# Nanobody variants against a bacterial glyoxalase-like domain protein

Target, a glyoxalase-like domain protein: MQTHYLEIVTPDVDATCSALERIHGTTFSDPQMELGDARIAEMSDGGTIGVRAPMHSAEEAVARPYVLVEDIDAAVEAAREAGGEIALPPMEIPGRGKCAIYLLGGNQFGLWQTLP

Starting nanobody (numbered sequentially, as is the target): EVQLVESGGGLVQPGGSLRLSCAASGVTSSNSIMGWFRQAPGKGREFVATHSRISGSGRTNYADSVKGRFTISRDNAGNSVYLQMNSLRAEDTAVYYCLFSPALVESLAFAFGYWGQGTQVTVSS

Backbone model:
Amino acid sequence: MQTHYLEIVTPDVDATCSALERIHGTTFSDPQMELGDARIAEMSDGGTIGVRAPMHSAEEAVARPYVLVEDIDAAVEAAREAGGEIALPPMEIPGRGKCAIYLLGGNQFGLWQTLP
Amino acid sequence: EVQLVESGGGLVQPGGSLRLSCAASGVTSSNSIMGWFRQAPGKGREFVATHSRISGSGRTNYADSVKGRFTISRDNAGNSVYLQMNSLRAEDTAVYYCLFSPALVESLAFAFGYWGQGTQVTVSS
Repeated sequence: MQTHYLEIVTPDVDATCSALERIHGTTFSDPQMELGDARIAEMSDGGTIGVRAPMHSAEEAVARPYVLVEDIDAAVEAAREAGGEIALPPMEIPGRGKCAIYLLGGNQFGLWQTLP
Repeated sequence: EVQLVESGGGLVQPGGSLRLSCAASGVTSSNSIMGWFRQAPGKGREFVATHSRISGSGRTNYADSVKGRFTISRDNAGNSVYLQMNSLRAEDTAVYYCLFSPALVESLAFAFGYWGQGTQVTVSS
């Protein structure tokens, strides 16, 4: 099991990025348009962390991990069978593959299938 | 593959009316959220209205600034959304963008959605 993307949604993007840079000794990029203007940094074992603002006042601050999967349609069915509630069915992210979101145990979990 | 085509924008006097249309293609529409955002000159993109079909019968939400003046509706197939704009004011001048989202919760719809190219609405005396 490998985290492909860790998405941090926060109203305080630059402050959060600055804090994480100081805590972990990393550097966040300029905003990445295809990731909702997230600023990103690479994690040491191949994943990416992104920090972005909410897109609407109803979008709550969250830390959402996206686990890498080979077949996102099968993974969504497995999540549903395990008692997960699907919040976002598989959706294309331009240039980056597909993602999905399910709710389990009061938390948000992501799935990511990269491009072939 | 998902494509959104807006129409119905134009120039209108204060107090007038316009009806915007948005047709979506390449979508499955049974559980989805459609809506409208707008961007005025020198401002960020602002929520206007949504029509959600997640619960089957449809649910609408409006920004306070347009409530009572604007009405969102959706065709029976769910592939098209409309915005009836009445009692237009100069501050309604903006580019209006259509939104389609496959999200099953409204809090995710705006982050995980498809956007049209926009249609210009100008309200001037």

Every structure and outcome here reflects a computational prediction, and none has been measured in the lab.

## S107T/A111E/Y114R

S107T/A111E/Y114R is flagged for a predicted loss of affinity. In the parent's CDR3, Ser107 grazes target Ala58 and Glu59, Ala111 rests on target Met55, and Tyr114 lies against target Met91. The variant has no reliable binding pose. Putting charges beside two methionines may be costly, but no single mutation can be blamed.

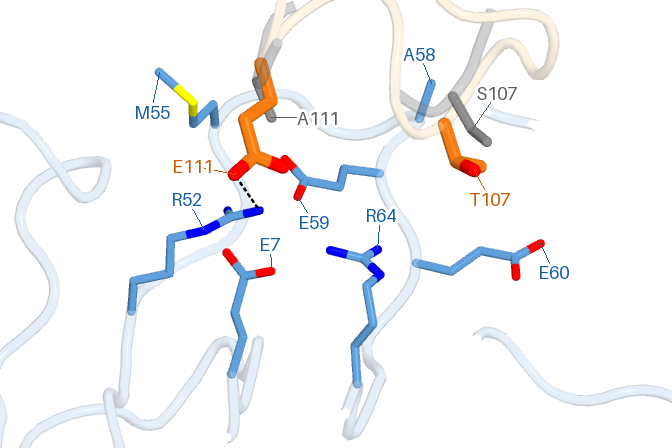
A111E and S107T near target Met55, Ala58 and Glu59, with old side chains in gray, new ones in orange and target residues in blue. Here and below, any dashes link polar atoms that lie close in one sampled model; the discussion ignores those that don't recur across predictions.

## P102S

In a word, the prediction for P102S is worse. Pro102 in CDR3 sits against target Met91, whereas serine only brushes target Pro89, and binder Leu104 loses its own contact with Pro89. Proline probably supplies both a nonpolar surface and a backbone constraint that positions the following residues.

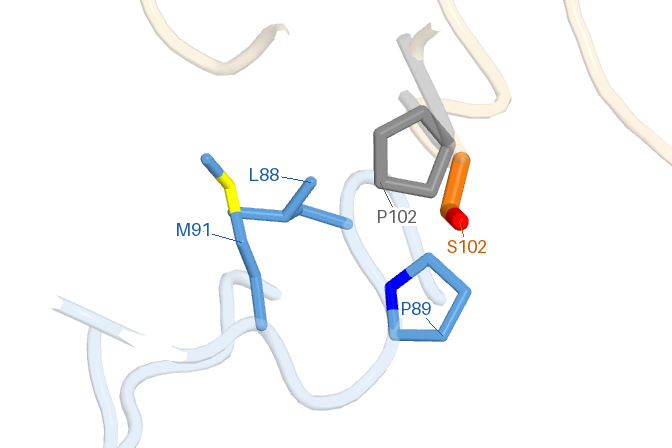
P102S beside target Leu88, Pro89 and Met91.

## L104V/L108Q/G113L

L104V/L108Q/G113L produces about the same predicted binding as the parent sequence, so it is not kept. Binder Val104 retains leucine's backbone hydrogen bond and side-chain contact with target Ala87 but no longer reaches Ile86 or Pro89. Binder Gln108 still meets target Ala87 and Ile101, and adds a hydrogen bond to the target's own Gln108. Binder Leu113 skims target Met55 as well as the Met91 that glycine grazed.

Nearby, binder Pro102 gains target Leu88, and binder Phe112 trades target Ile101 for Tyr66 and Ile93. These CDR3 gains and losses may roughly cancel.

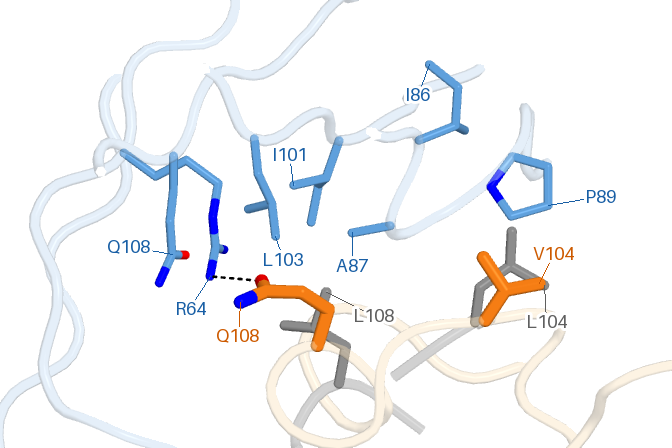
L108Q and L104V among target Ile86, Ala87, Pro89, Ile101 and Gln108.

## G113E

Given G113E, the variant is expected to fall far short of the parent sequence in binding. Gly113 lies at the edge of target Met91, and with glutamate there the model finds no convincing pose. The previous variant accommodated leucine, albeit alongside other mutations, so charge near a nonpolar surface seems a likelier problem than size.

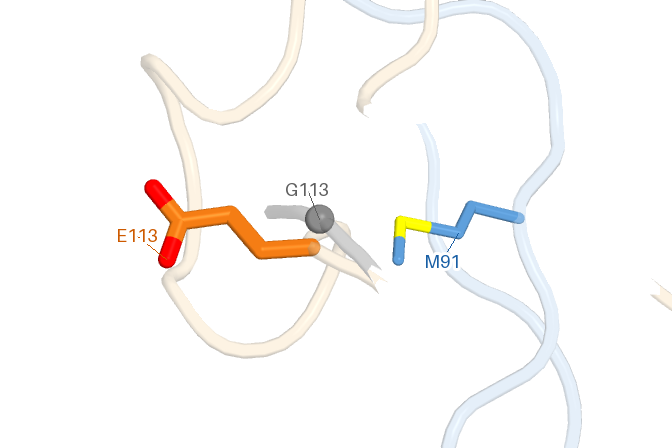
G113E near target Met91, with the variant overlaid on the parent's pose.

## S107W

S107W earns a flag for a predicted affinity gain. Where serine hardly reached target Ala58 and Glu59, tryptophan lies against both and extends to target Gln108. The broad indole ring plausibly covers surface that serine left open, outweighing the loss of contact between framework Phe47 and target His56. This variant becomes the parent sequence.

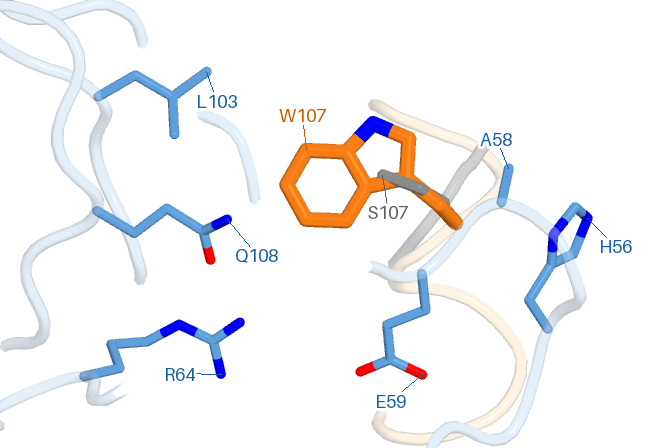
S107W beside target Ala58, Glu59, Leu103 and Gln108.

## Y114D

Summed up briefly, the forecast for Y114D is much worse. Tyrosine's ring rests on target Met91, while aspartate makes no lasting contact with the target, and the nanobody adopts a different pose. A short, charged side chain is probably a poor substitute for a ring next to methionine.

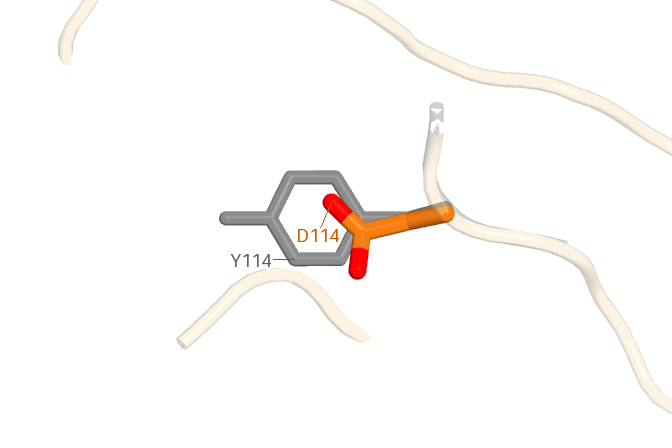
Y114D, with the parent overlaid on the new pose and no target residue close enough to draw.

## L108Q/F110L/Y114E

Compared with the parent sequence, L108Q/F110L/Y114E yields far looser predicted binding. In the parent, binder Leu108 meets target Ala87 and Ile101, Phe110 covers target Met55 and His56, and Tyr114 meets target Met91. The variant cannot be placed with confidence. L108Q already appeared in a neutral variant, and Y114E resembles Y114D, so the acidic residue is a reasonable suspect, though it is not isolated here.

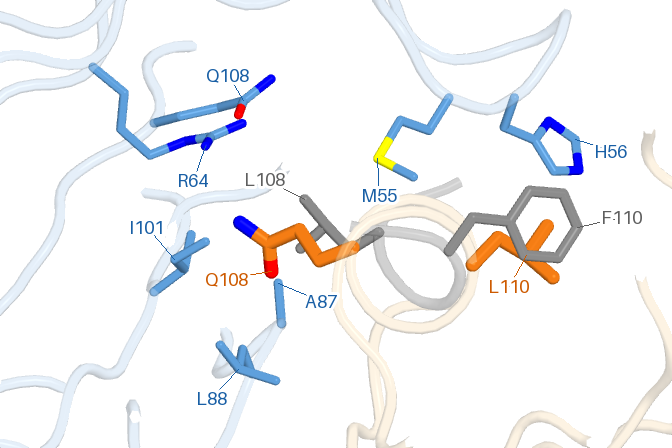
L108Q and F110L near target Met55, His56, Ala87 and Ile101, with the variant overlaid on the parent's pose.

## P102V/L108A/Y114E

With P102V/L108A/Y114E, binding is expected to fall below that of the parent sequence. Binder Val102 gives up target Met91 for a glancing touch on Pro89, much as serine did. Binder Ala108 keeps target Ala87 but cannot reach Ile101, and Glu114 has no stable partner.

Binder Trp107 exchanges target Ala58 for Ala87, while binder Leu104 and Phe110 lose their packing against target Ala87 and Met55, respectively. Each mutation removes nonpolar contact, so all three may contribute.

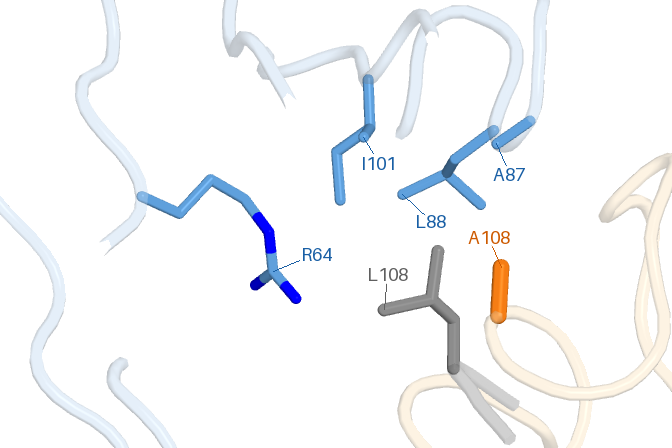
L108A near target Ala87, Leu88 and Ile101.

## A103G

The flag on A103G is a large predicted loss of affinity. Binder Ala103 makes only light contact with target Ala87 and Leu88, yet the glycine variant has no dependable pose. Such light contact hardly explains the result. Glycine may instead loosen CDR3 just before Leu104, whose backbone hydrogen-bonds to the target.

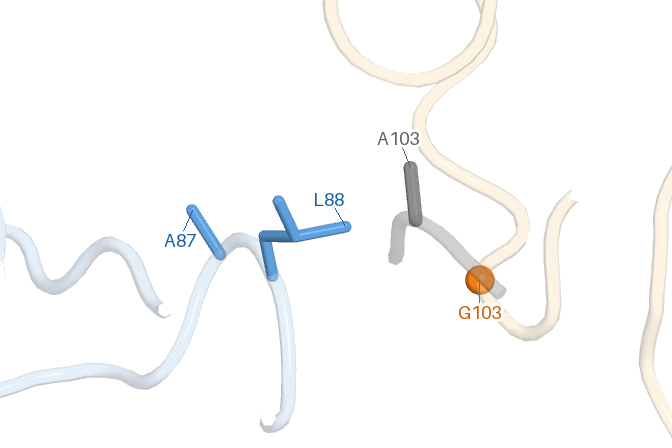
A103G beside target Ala87 and Leu88.

## G58V

The one-word prediction for G58V is better. Binder position 58 lies in CDR2, and neither glycine nor valine makes a persistent contact with the target, so the contacts do not explain the gain. Valine might restrict the loop's flexibility, but that is conjecture. The mutation joins S107W in the parent sequence.

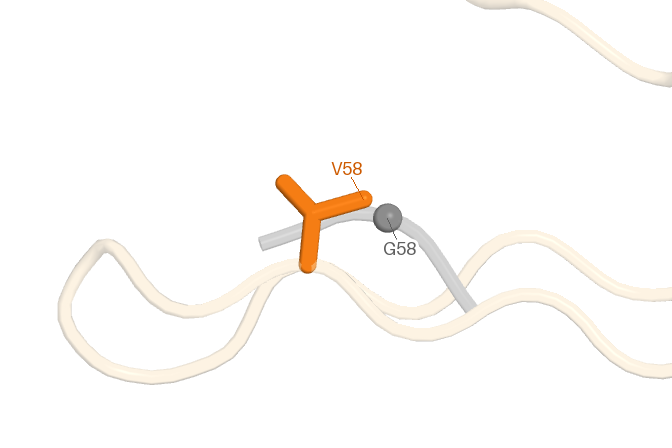
G58V, with no target residue near enough to be shown.

## S55R/F110G/Y114H

S55R/F110G/Y114H gives tighter predicted binding than the parent sequence. Binder position 55, in CDR2, stays clear of the target as either serine or arginine. Gly110 trades phenylalanine's contacts with target Met55 and His56 for a faint touch on Met55, and binder Ala111 also loses its packing there. His114 keeps a ring near target Met91, though with lighter contact than tyrosine.

The new contacts come from the framework: Phe37 meets target Met55, and Phe47 meets target His56 and Ser57. Removing the bulky Phe110 may let this target loop settle against the body of the nanobody, although no mutation can be credited alone. All three are carried forward.

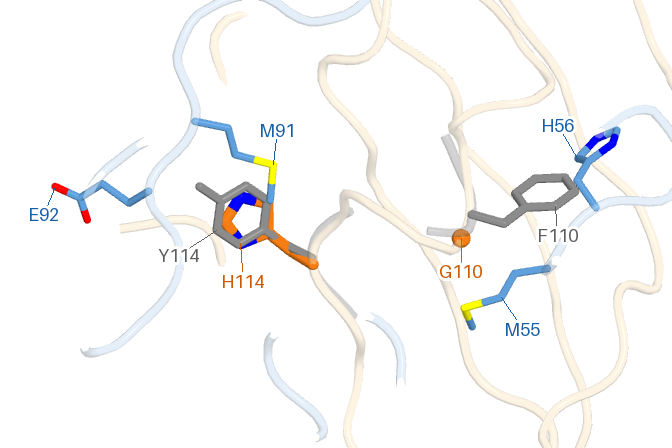
F110G and Y114H near target Met55, His56 and Met91.

## L108I

Given L108I, the variant is expected to bind less well than the parent sequence. Isoleucine meets the same target residues as leucine, Ala87 and Ile101, and binder Phe112 even gains target Ile93. The contacts therefore leave the loss unexplained. Branching next to the backbone may suit this part of CDR3 poorly.

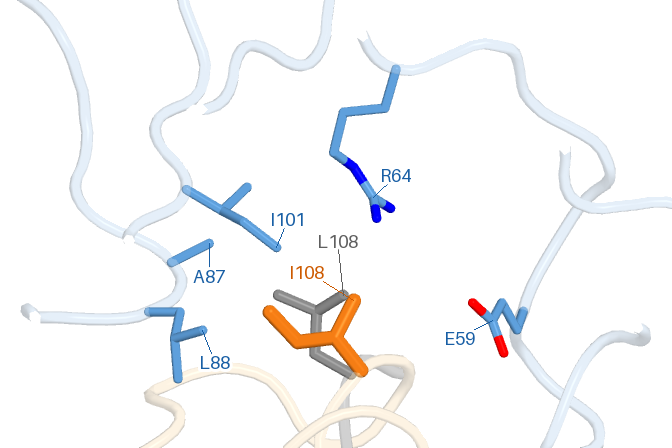
L108I beside target Ala87, Leu88 and Ile101.

## G110P

G110P is flagged as making little difference to predicted affinity. Glycine grazes target Met55, while proline sits against target His56. Binder Phe37 moves from target Met55 to His56, binder Arg45 forms a backbone hydrogen bond with target Ser57, and binder Phe112 gains target Met91. However, binder Phe47 loses target His56 and Ser57. This looks like an even exchange, and the parent sequence keeps Gly110.

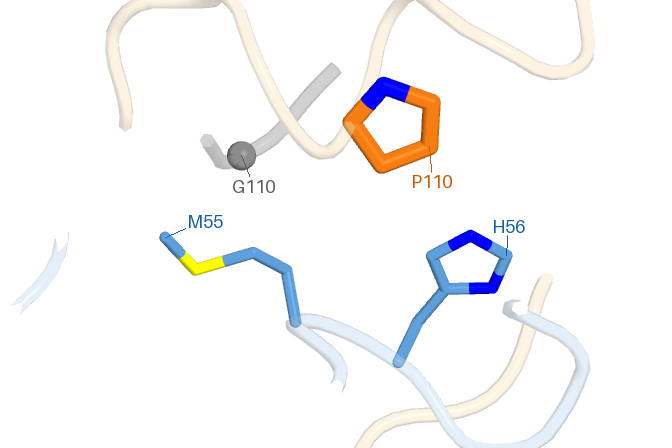
G110P next to target Met55 and His56.

## T50K

In short, the outlook for T50K is far worse predicted binding. Thr50 in CDR2 hydrogen-bonds to target His56, which lysine only brushes. The pose shifts, binder Phe47 loses target His56 and Ser57, and binder Phe37 slides from target Met55 to His56. The long, charged side chain probably cannot reproduce threonine's close hydrogen bond and displaces the target loop.

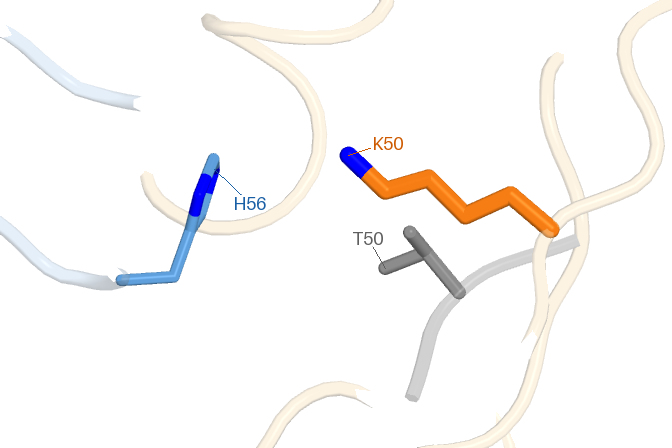
T50K beside target His56.

## A103S/W107Y/A111P

Relative to the parent sequence, A103S/W107Y/A111P produces much weaker predicted binding. In the parent, binder Ala103 skims target Ala87 and Leu88, and binder Ala111 skims target Gly36, Arg52 and Met55. Binder Trp107 spreads across target Ala58, Glu59, Leu103 and Gln108. No credible pose emerges for the variant. The smaller ring, the added hydroxyl at 103 and proline's backbone constraint could each matter, and their effects cannot be separated.

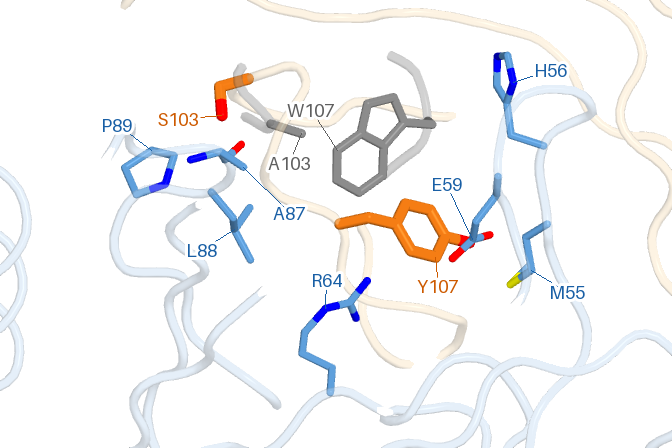
W107Y and A103S near target Glu59, Ala87 and Leu88, with the variant overlaid on the parent's pose.

## Final design

The best design carries S55R/G58V/S107W/F110G/Y114H. It is predicted to bind far better than the starting nanobody, with moderate confidence in the modelled interface.

Final sequence: EVQLVESGGGLVQPGGSLRLSCAASGVTSSNSIMGWFRQAPGKGREFVATHSRIRGSVRTNYADSVKGRFTISRDNAGNSVYLQMNSLRAEDTAVYYCLFSPALVEWLAGAFGHWGQGTQVTVSS

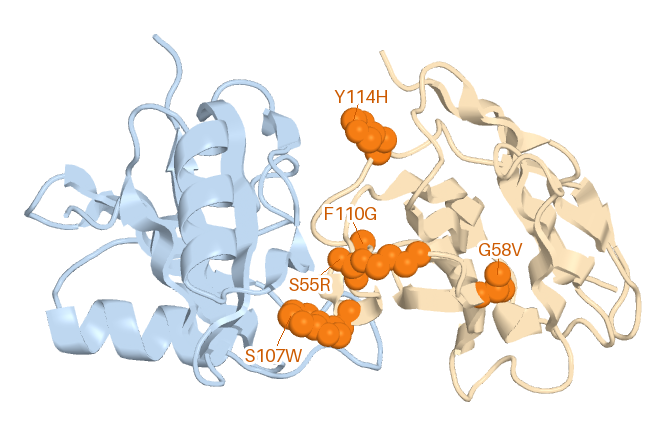
The final complex, with the target in pale blue, the nanobody in pale orange and side chains that differ from the start as orange spheres.

## What this target wants from a binder

The predictions favor a largely nonpolar CDR3 against the target's strands. Binder Leu104 covers target Ile86, Ala87 and Pro89 and makes a backbone hydrogen bond to Ala87. Binder Val105 and Leu108 also meet Ala87, with Leu108 reaching target Ile101, while binder Phe112 covers target Leu88, Cys99 and Ile101. Proline is preferred at binder position 102, beside target Met91, and alanine at 103. At binder position 107, tryptophan is favored for a broad contact spanning target Ala58, Glu59, Leu103 and Gln108.

The target loop from Met55 to Ser57 is held by framework Phe37, Phe47 and Asn61, together with the small hydrogen-bonding side chain of binder Thr50. Glycine and proline serve about equally at binder position 110. Binder Val58 helps without steady target contact, while Arg55 and His114 are supported only in combination with Gly110.

The predictions argue against acidic residues at binder positions 113 and 114 near target Met91, and against lysine at 50, serine at 102, glycine at 103 and isoleucine at 108. Both variants that replace binder Ala111 also fare worse, though neither isolates that change.